Student: What is the target, and where does the binder sit?

Tutor: It is a bacterial DUF3761 domain-containing protein. The binder, a nanobody, sits against its N-terminal stretch and nearby strands. All structures and binding outcomes here are predictions from modelled complexes, not measurements.

Student: The target sequence is: MSVAAQTPAAQPVAKQGACPSGYHSSGNYCTPSSANARFALPHVGSCPSGYHTSGAYCLASSGGAKAAIVKSGSCPSGYHTSGAYCLRN

The starting nanobody is: QVQLVESGGGSVQAGGSLRLSCAASGSTSSIVNEGWYRQAPGKQRELVAAIDSDGDTGYADFVKGRFTISRDNAKNTVYLQMNSLKPEDTAVYYCKADAPSRGNPYRFYDYWGQGTQVTVSS

Numbering each chain sequentially, without an antibody scheme, what touches what?

Tutor: Binder Val32 and Asn33 in CDR1 and Phe108 in CDR3 gather around target Pro12. In CDR2, Asp52 hydrogen-bonds to target His24 and Thr31, and Asp54 to target Ser26. CDR3 also reaches target Pro42, Ile69 and Val70.

Student: What happens to binding if we go with Y109I and D110E?

Tutor: It is predicted to weaken. Both original CDR3 residues only graze target Gln11, yet the variant cannot be placed reliably. Those slight contacts don't explain the loss.

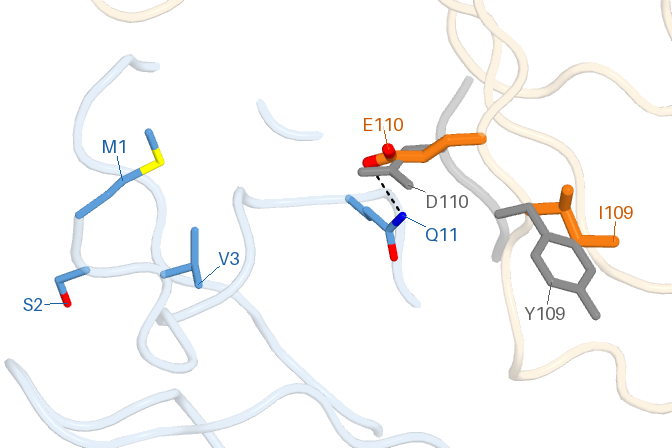
Y109I and D110E near target Met1, Ser2, Val3 and Gln11, with old side chains gray, new ones orange and target residues blue. Throughout, dashed lines are the polar contacts of just the one model drawn; only those that persist from model to model count as bonds in the text.

Student: What happens in the N33R, Y111V variant?

Tutor: Predicted binding stays put, so the start remains the running best. Binder Arg33 keeps target Pro12 and Thr31 and adds Pro32, but binder Asp52 loses its bond to target Thr31. CDR3 position 111 makes no lasting contact either way.

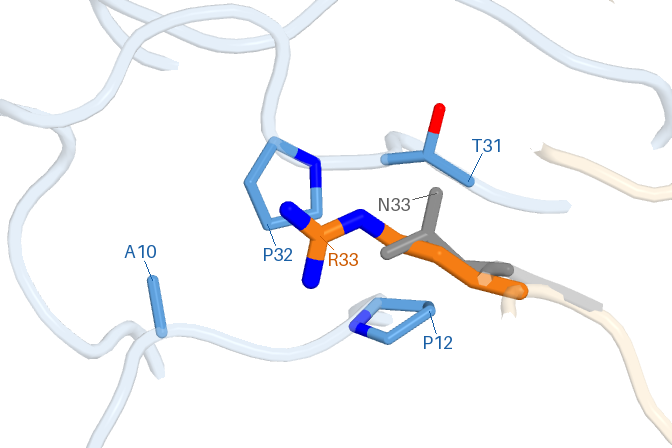
N33R beside target Pro12, Thr31 and Pro32.

Student: If N33F and F108M were adopted, would they be worth keeping?

Tutor: Yes, predicted binding improves greatly, making this the running best. Binder Phe33 lies against target Pro12, Thr31 and now Pro32, plausibly because aromatic rings pack well on prolines. Binder Met108 retains the old contacts with target Gln11, Pro12 and Tyr29, while binder Asp98 gains a hydrogen bond to that glutamine. Neither mutation can be credited alone.

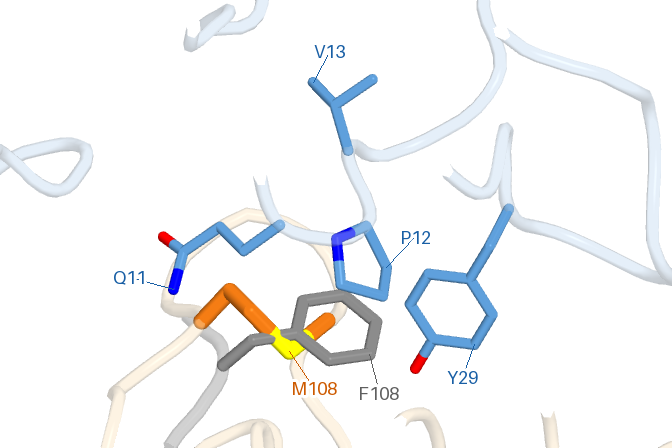
F108M beside target Gln11, Pro12 and Tyr29.

Student: Does the R107H, D110E variant lose affinity?

Tutor: Yes, predicted affinity falls. In the running best, binder Arg107 hydrogen-bonds to the backbone of target Val70 and Ser72; histidine keeps only the first bond, though it touches target Ile69. Binder Asp110's salt bridge to target Arg88 also disappears. Either loss could matter.

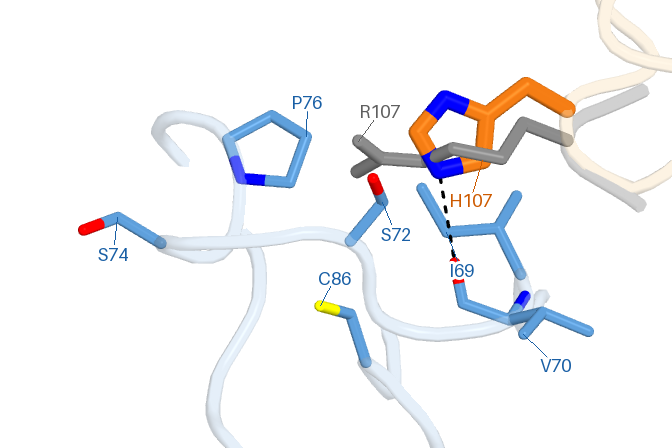
R107H beside target Ile69, Val70 and Ser72.

Student: True or false: G58L would impair recognition?

Tutor: False; recognition is predicted to improve, and the mutation is kept. Glycine at this CDR2 position has no stable contact, whereas leucine lies along the target loop of Pro32, Ser33, Ser34 and Ala35. It probably helps by covering unused surface.

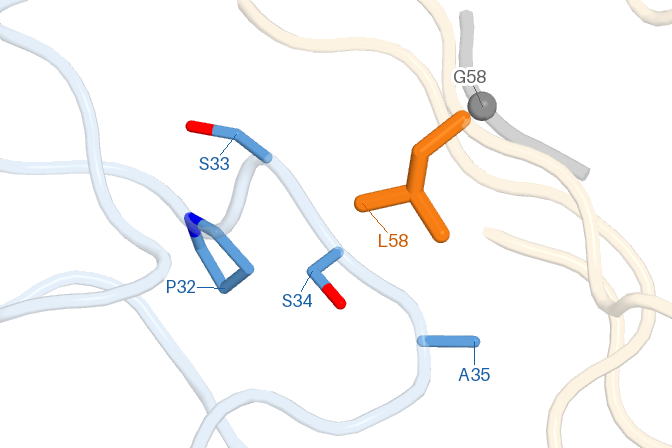
G58L beside target Pro32 through Ala35.

Student: In what direction, if any, would D54I with R107K move binding?

Tutor: Downward, in the model. Binder Ile54 cannot make aspartate's hydrogen bond to target Ser26. Binder Lys107 keeps the positive charge but loses the backbone bonds to target Val70 and Ser72, suggesting that charge alone doesn't reproduce arginine's contacts.

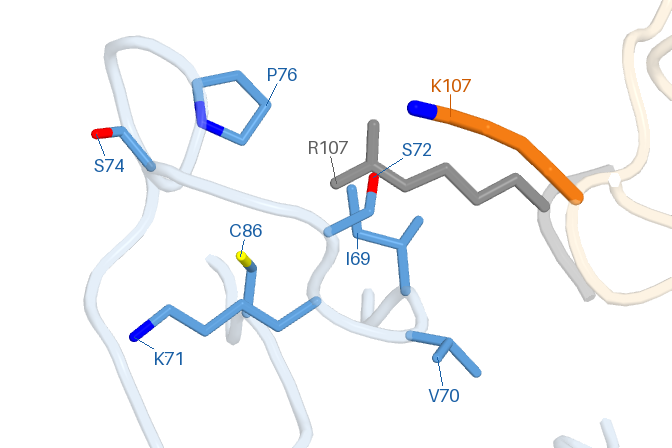
R107K beside target Ile69, Val70 and Ser72.

Student: What happens if we go with R107S?

Tutor: Predicted binding gets weaker. The short serine only brushes target Ile69 and Val70, and losing arginine's backbone bonds probably costs something in this setting.

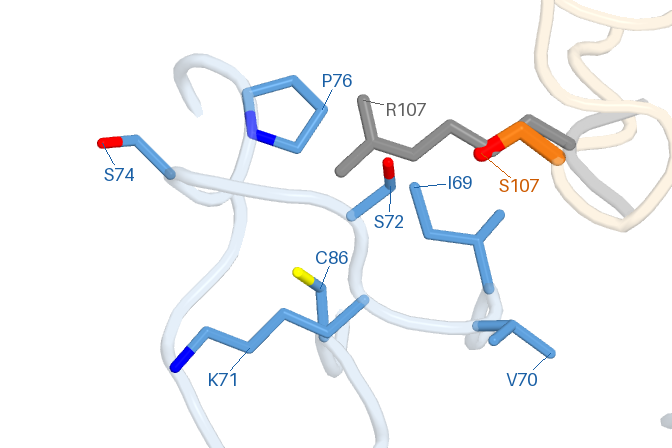
R107S beside target Ile69, Val70 and Ser72.

Student: What happens to binding in the D98Y, Y106D variant?

Tutor: It is expected to drop sharply. Binder Tyr98 preserves contact with target Gln11 and Pro12. Binder Asp106 keeps tyrosine's hydrogen bond to target Gln16 but loses Ala14 and Val44. A charge against nonpolar target Pro42 and Val70 may be costly, though this step doesn't separate the mutations.

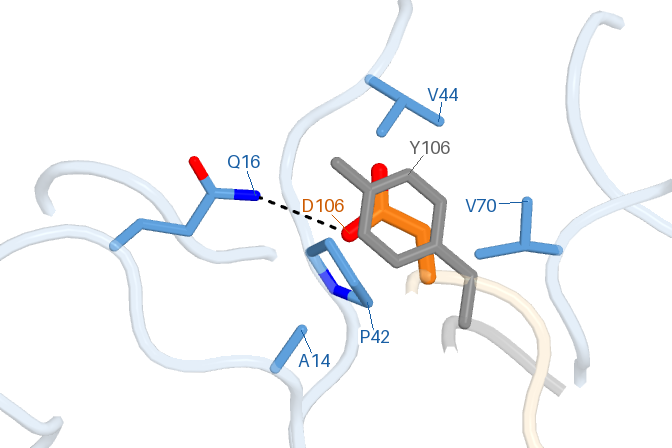
Y106D among target Gln16, Pro42 and Val70.

Student: Would Y106L be worth keeping?

Tutor: Not especially; computed binding barely changes. Leucine holds target Pro42 and Val70 while giving up Ala14, Gln16 and Val44, so that nonpolar pair seems the more important part of the patch.

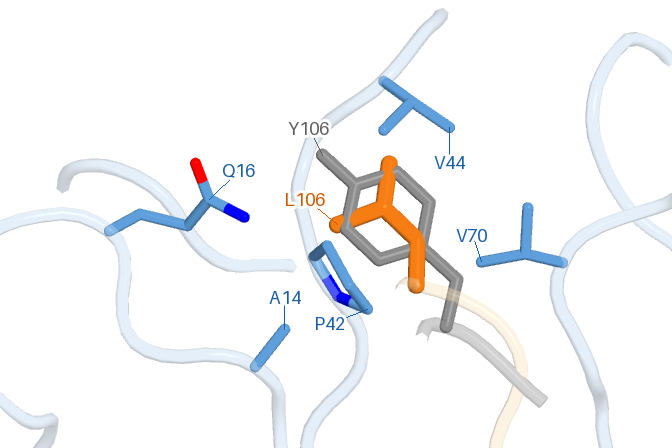
Y106L among target Ala14, Gln16, Pro42, Val44 and Val70.

Student: Does the D56K, Y106L variant lose affinity?

Tutor: No, predicted affinity is preserved, and the running best stands. Leucine behaves as before. In CDR2, Lys56 rests against target His24 where aspartate made a hydrogen bond, so either charge appears tolerable.

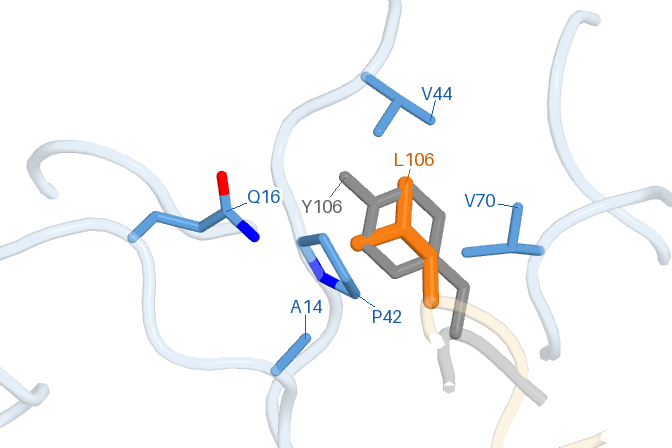
Y106L near target Pro42 and Val70.

Student: True or false: F33L, D52R and D54V together would impair recognition?

Tutor: True, as modelled. Binder Leu33 loses target Thr31, and binder Val54 loses the bond to target Ser26. Binder Arg52 bonds to target Thr31 and the Pro32 backbone but abandons His24. The blame cannot be divided among them.

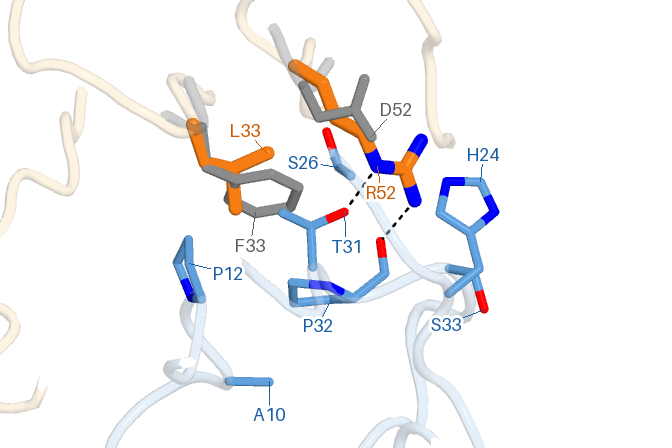
D52R and F33L near target Pro12, His24, Thr31 and Pro32.

Student: Which way, if any, would D52E with P100T move binding?

Tutor: Steeply downward in the prediction, with no dependable placement. Glutamate may be too long for Asp52's bonds to target His24 and Thr31. Alternatively, CDR3 may need rigid Pro100, which rests on target Tyr29.

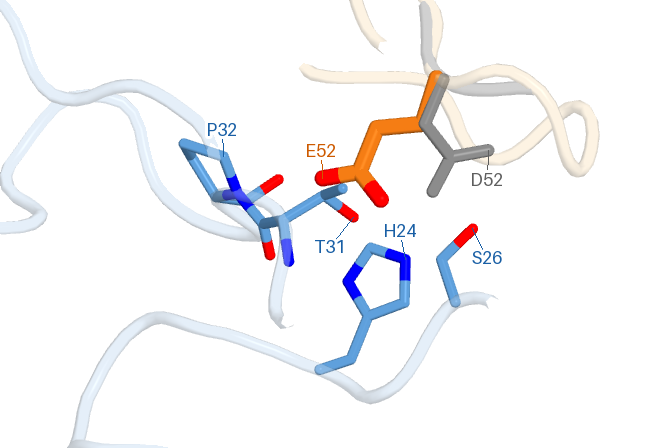
D52E, laid onto the earlier design's pose, near target His24 and Thr31.

Student: What happens if we go with D56K, Y106L and R107S?

Tutor: Predicted binding improves, and all three enter the running best. Binder Lys56 meets target His24, and binder Leu106 meets target Pro42 and Val70, as before. Binder Ser107 now hydrogen-bonds to the target Val70 backbone. Binder Gln44, Lys96 and Asn104 gain contacts with target Gln6, Gln11 and Ser72, respectively.

Serine alone is unfavorable and the other two are neutral, so the effects don't simply add. Perhaps a smaller neighbor lets serine settle against the target.

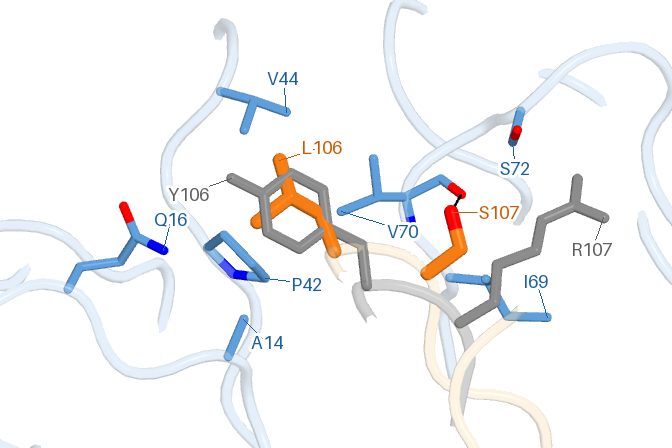
Y106L and R107S near target Pro42, Ile69, Val70 and Ser72.

Student: What happens in the L58Y variant?

Tutor: Predicted binding goes down. Tyrosine gains a hydrogen bond to the target Ala35 backbone but leaves Pro32, and binder Asp52 loses its bond to target Thr31. Accommodating the hydroxyl may disturb the packing.

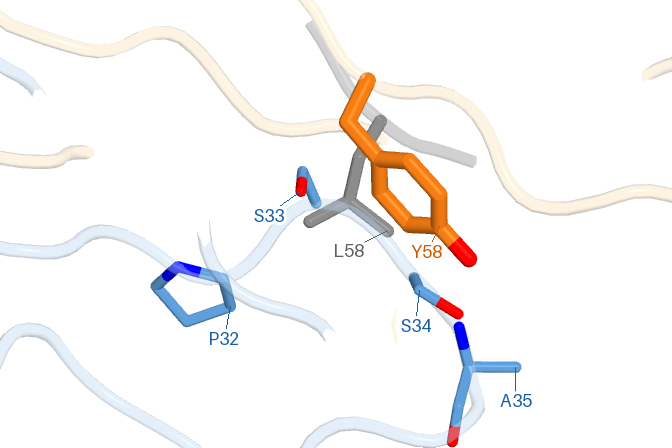
L58Y beside target Pro32 through Ala35.

Student: Would L58F, L106T and Y109F be worth adopting?

Tutor: Not especially; modelled binding hardly moves. Binder Phe58 covers target Pro32 through Ala35. Binder Thr106 loses target Pro42 but makes a backbone bond with Val70, while binder Phe109 extends from target Ile69 to Pro76 and Tyr79. Gains and losses may cancel.

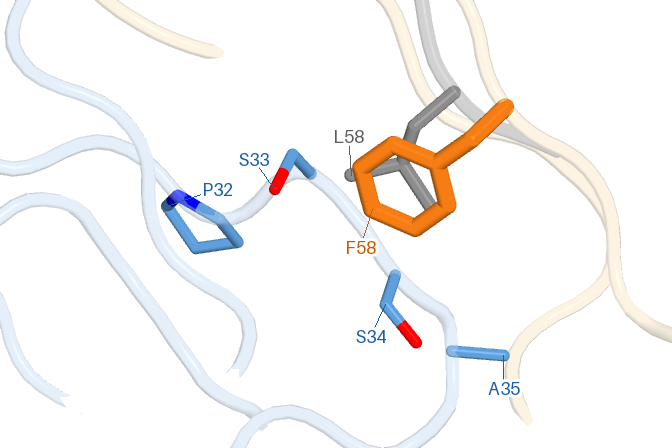
L58F beside target Pro32 through Ala35.

Student: Does the N104P variant lose affinity?

Tutor: Yes, the predicted loss is large. Asn104 in CDR3 sits against target Ser72, which proline scarcely reaches. Proline's restricted backbone probably reshapes the loop: binder Pro105 moves onto target Val70 and Ser72, and binder Leu106 leaves target Pro42.

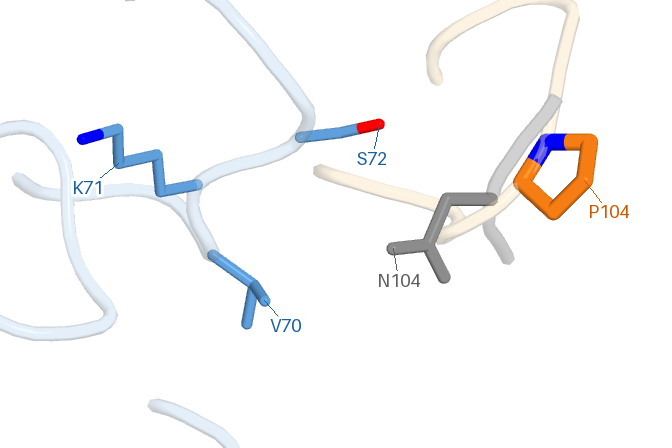
N104P near target Val70, Lys71 and Ser72.

Student: True or false: D54L, L58I and S107R would impair recognition?

Tutor: True, by prediction. Binder Ile58 keeps leucine's contacts, but binder Leu54 trades the hydrogen bond to target Ser26 for packing. Binder Arg107 touches target Ile69 and Ser72 without serine's bond to Val70. Those lost bonds may contribute.

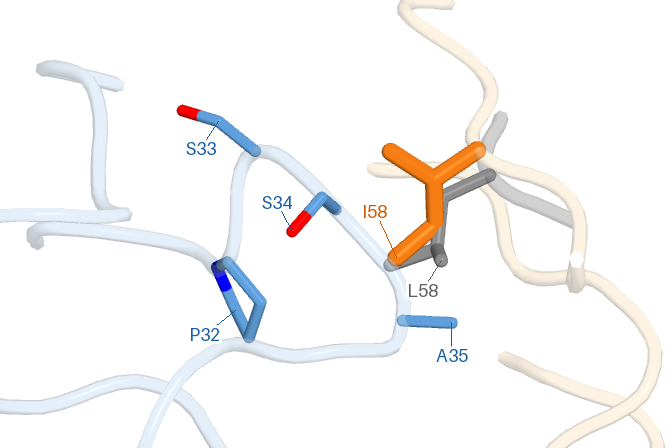
L58I beside target Pro32 through Ala35.

Student: In what direction, if any, would D54S move binding?

Tutor: Neither; predicted binding stays put, and the mutation is not kept. Serine only skims target Ser26, so aspartate's hydrogen bond there appears dispensable. That cautions against blaming earlier declines on this bond alone.

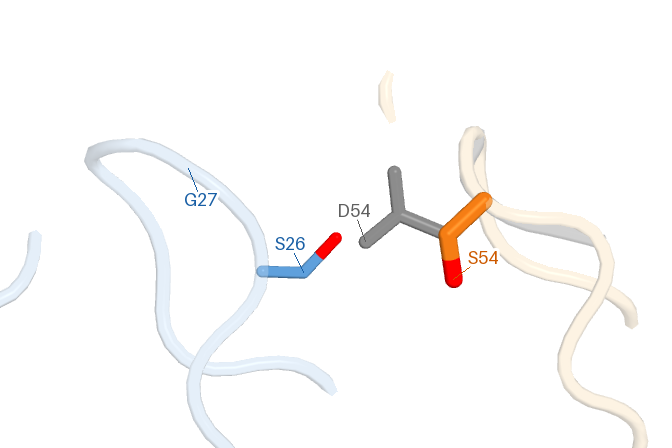
D54S near target Ser26 and Gly27.

Student: What happens if we go with D54T, K96P and D110N?

Tutor: Predicted binding gets far weaker, and the nanobody shifts position. Binder Thr54 loses the bond to target Ser26, and binder Pro96 loses the one to target Gln11, although binder Asn110 gains one there. Proline may distort the base of CDR3, but its effect isn't isolated.

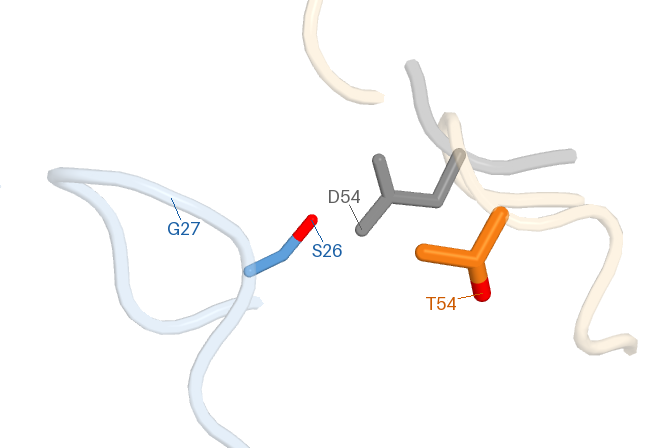
D54T near target Ser26 and Gly27.

Student: Which design is best overall?

Tutor: The one carrying N33F, D56K, G58L, Y106L, R107S and F108M. It is predicted to bind far better than the start, with a confidently modelled interface.

Its sequence is: QVQLVESGGGSVQAGGSLRLSCAASGSTSSIVFEGWYRQAPGKQRELVAAIDSDGKTLYADFVKGRFTISRDNAKNTVYLQMNSLKPEDTAVYYCKADAPSRGNPLSMYDYWGQGTQVTVSS

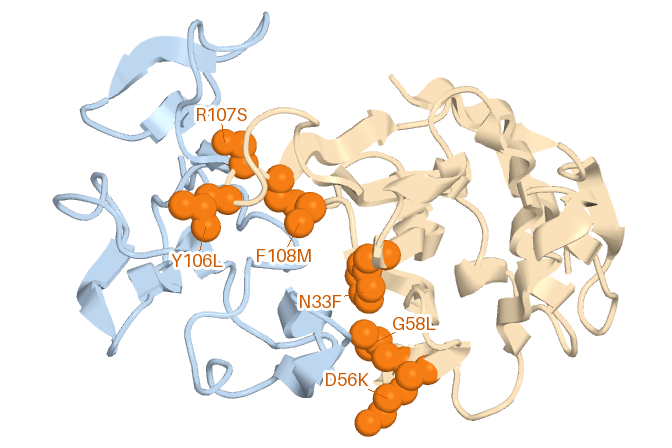
The final complex, with the target pale blue, the binder pale orange and side chains that differ from the start as orange spheres.

Student: What does this target want from a binder?

Tutor: The predictions favor nonpolar side chains against its prolines: binder Phe33 and Met108 together around target Pro12, binder Leu58 on the target Pro32 loop, and binder Leu106 on target Pro42 and Val70. They also favor a hydrogen bond from binder position 107 to the target Val70 backbone, supplied by arginine alongside Tyr106, or by serine with Leu106 and Lys56. The best design retains Asp52 for its bonds to target His24 and Thr31, while binder position 54 tolerates serine.

They disfavor tyrosine at binder position 58 and proline at 104. With less certainty, because these come in combinations, they also discourage aspartate at 106, proline at 96, glutamate at 110, longer side chains at 52, hydrophobic ones at 54 and replacing Pro100.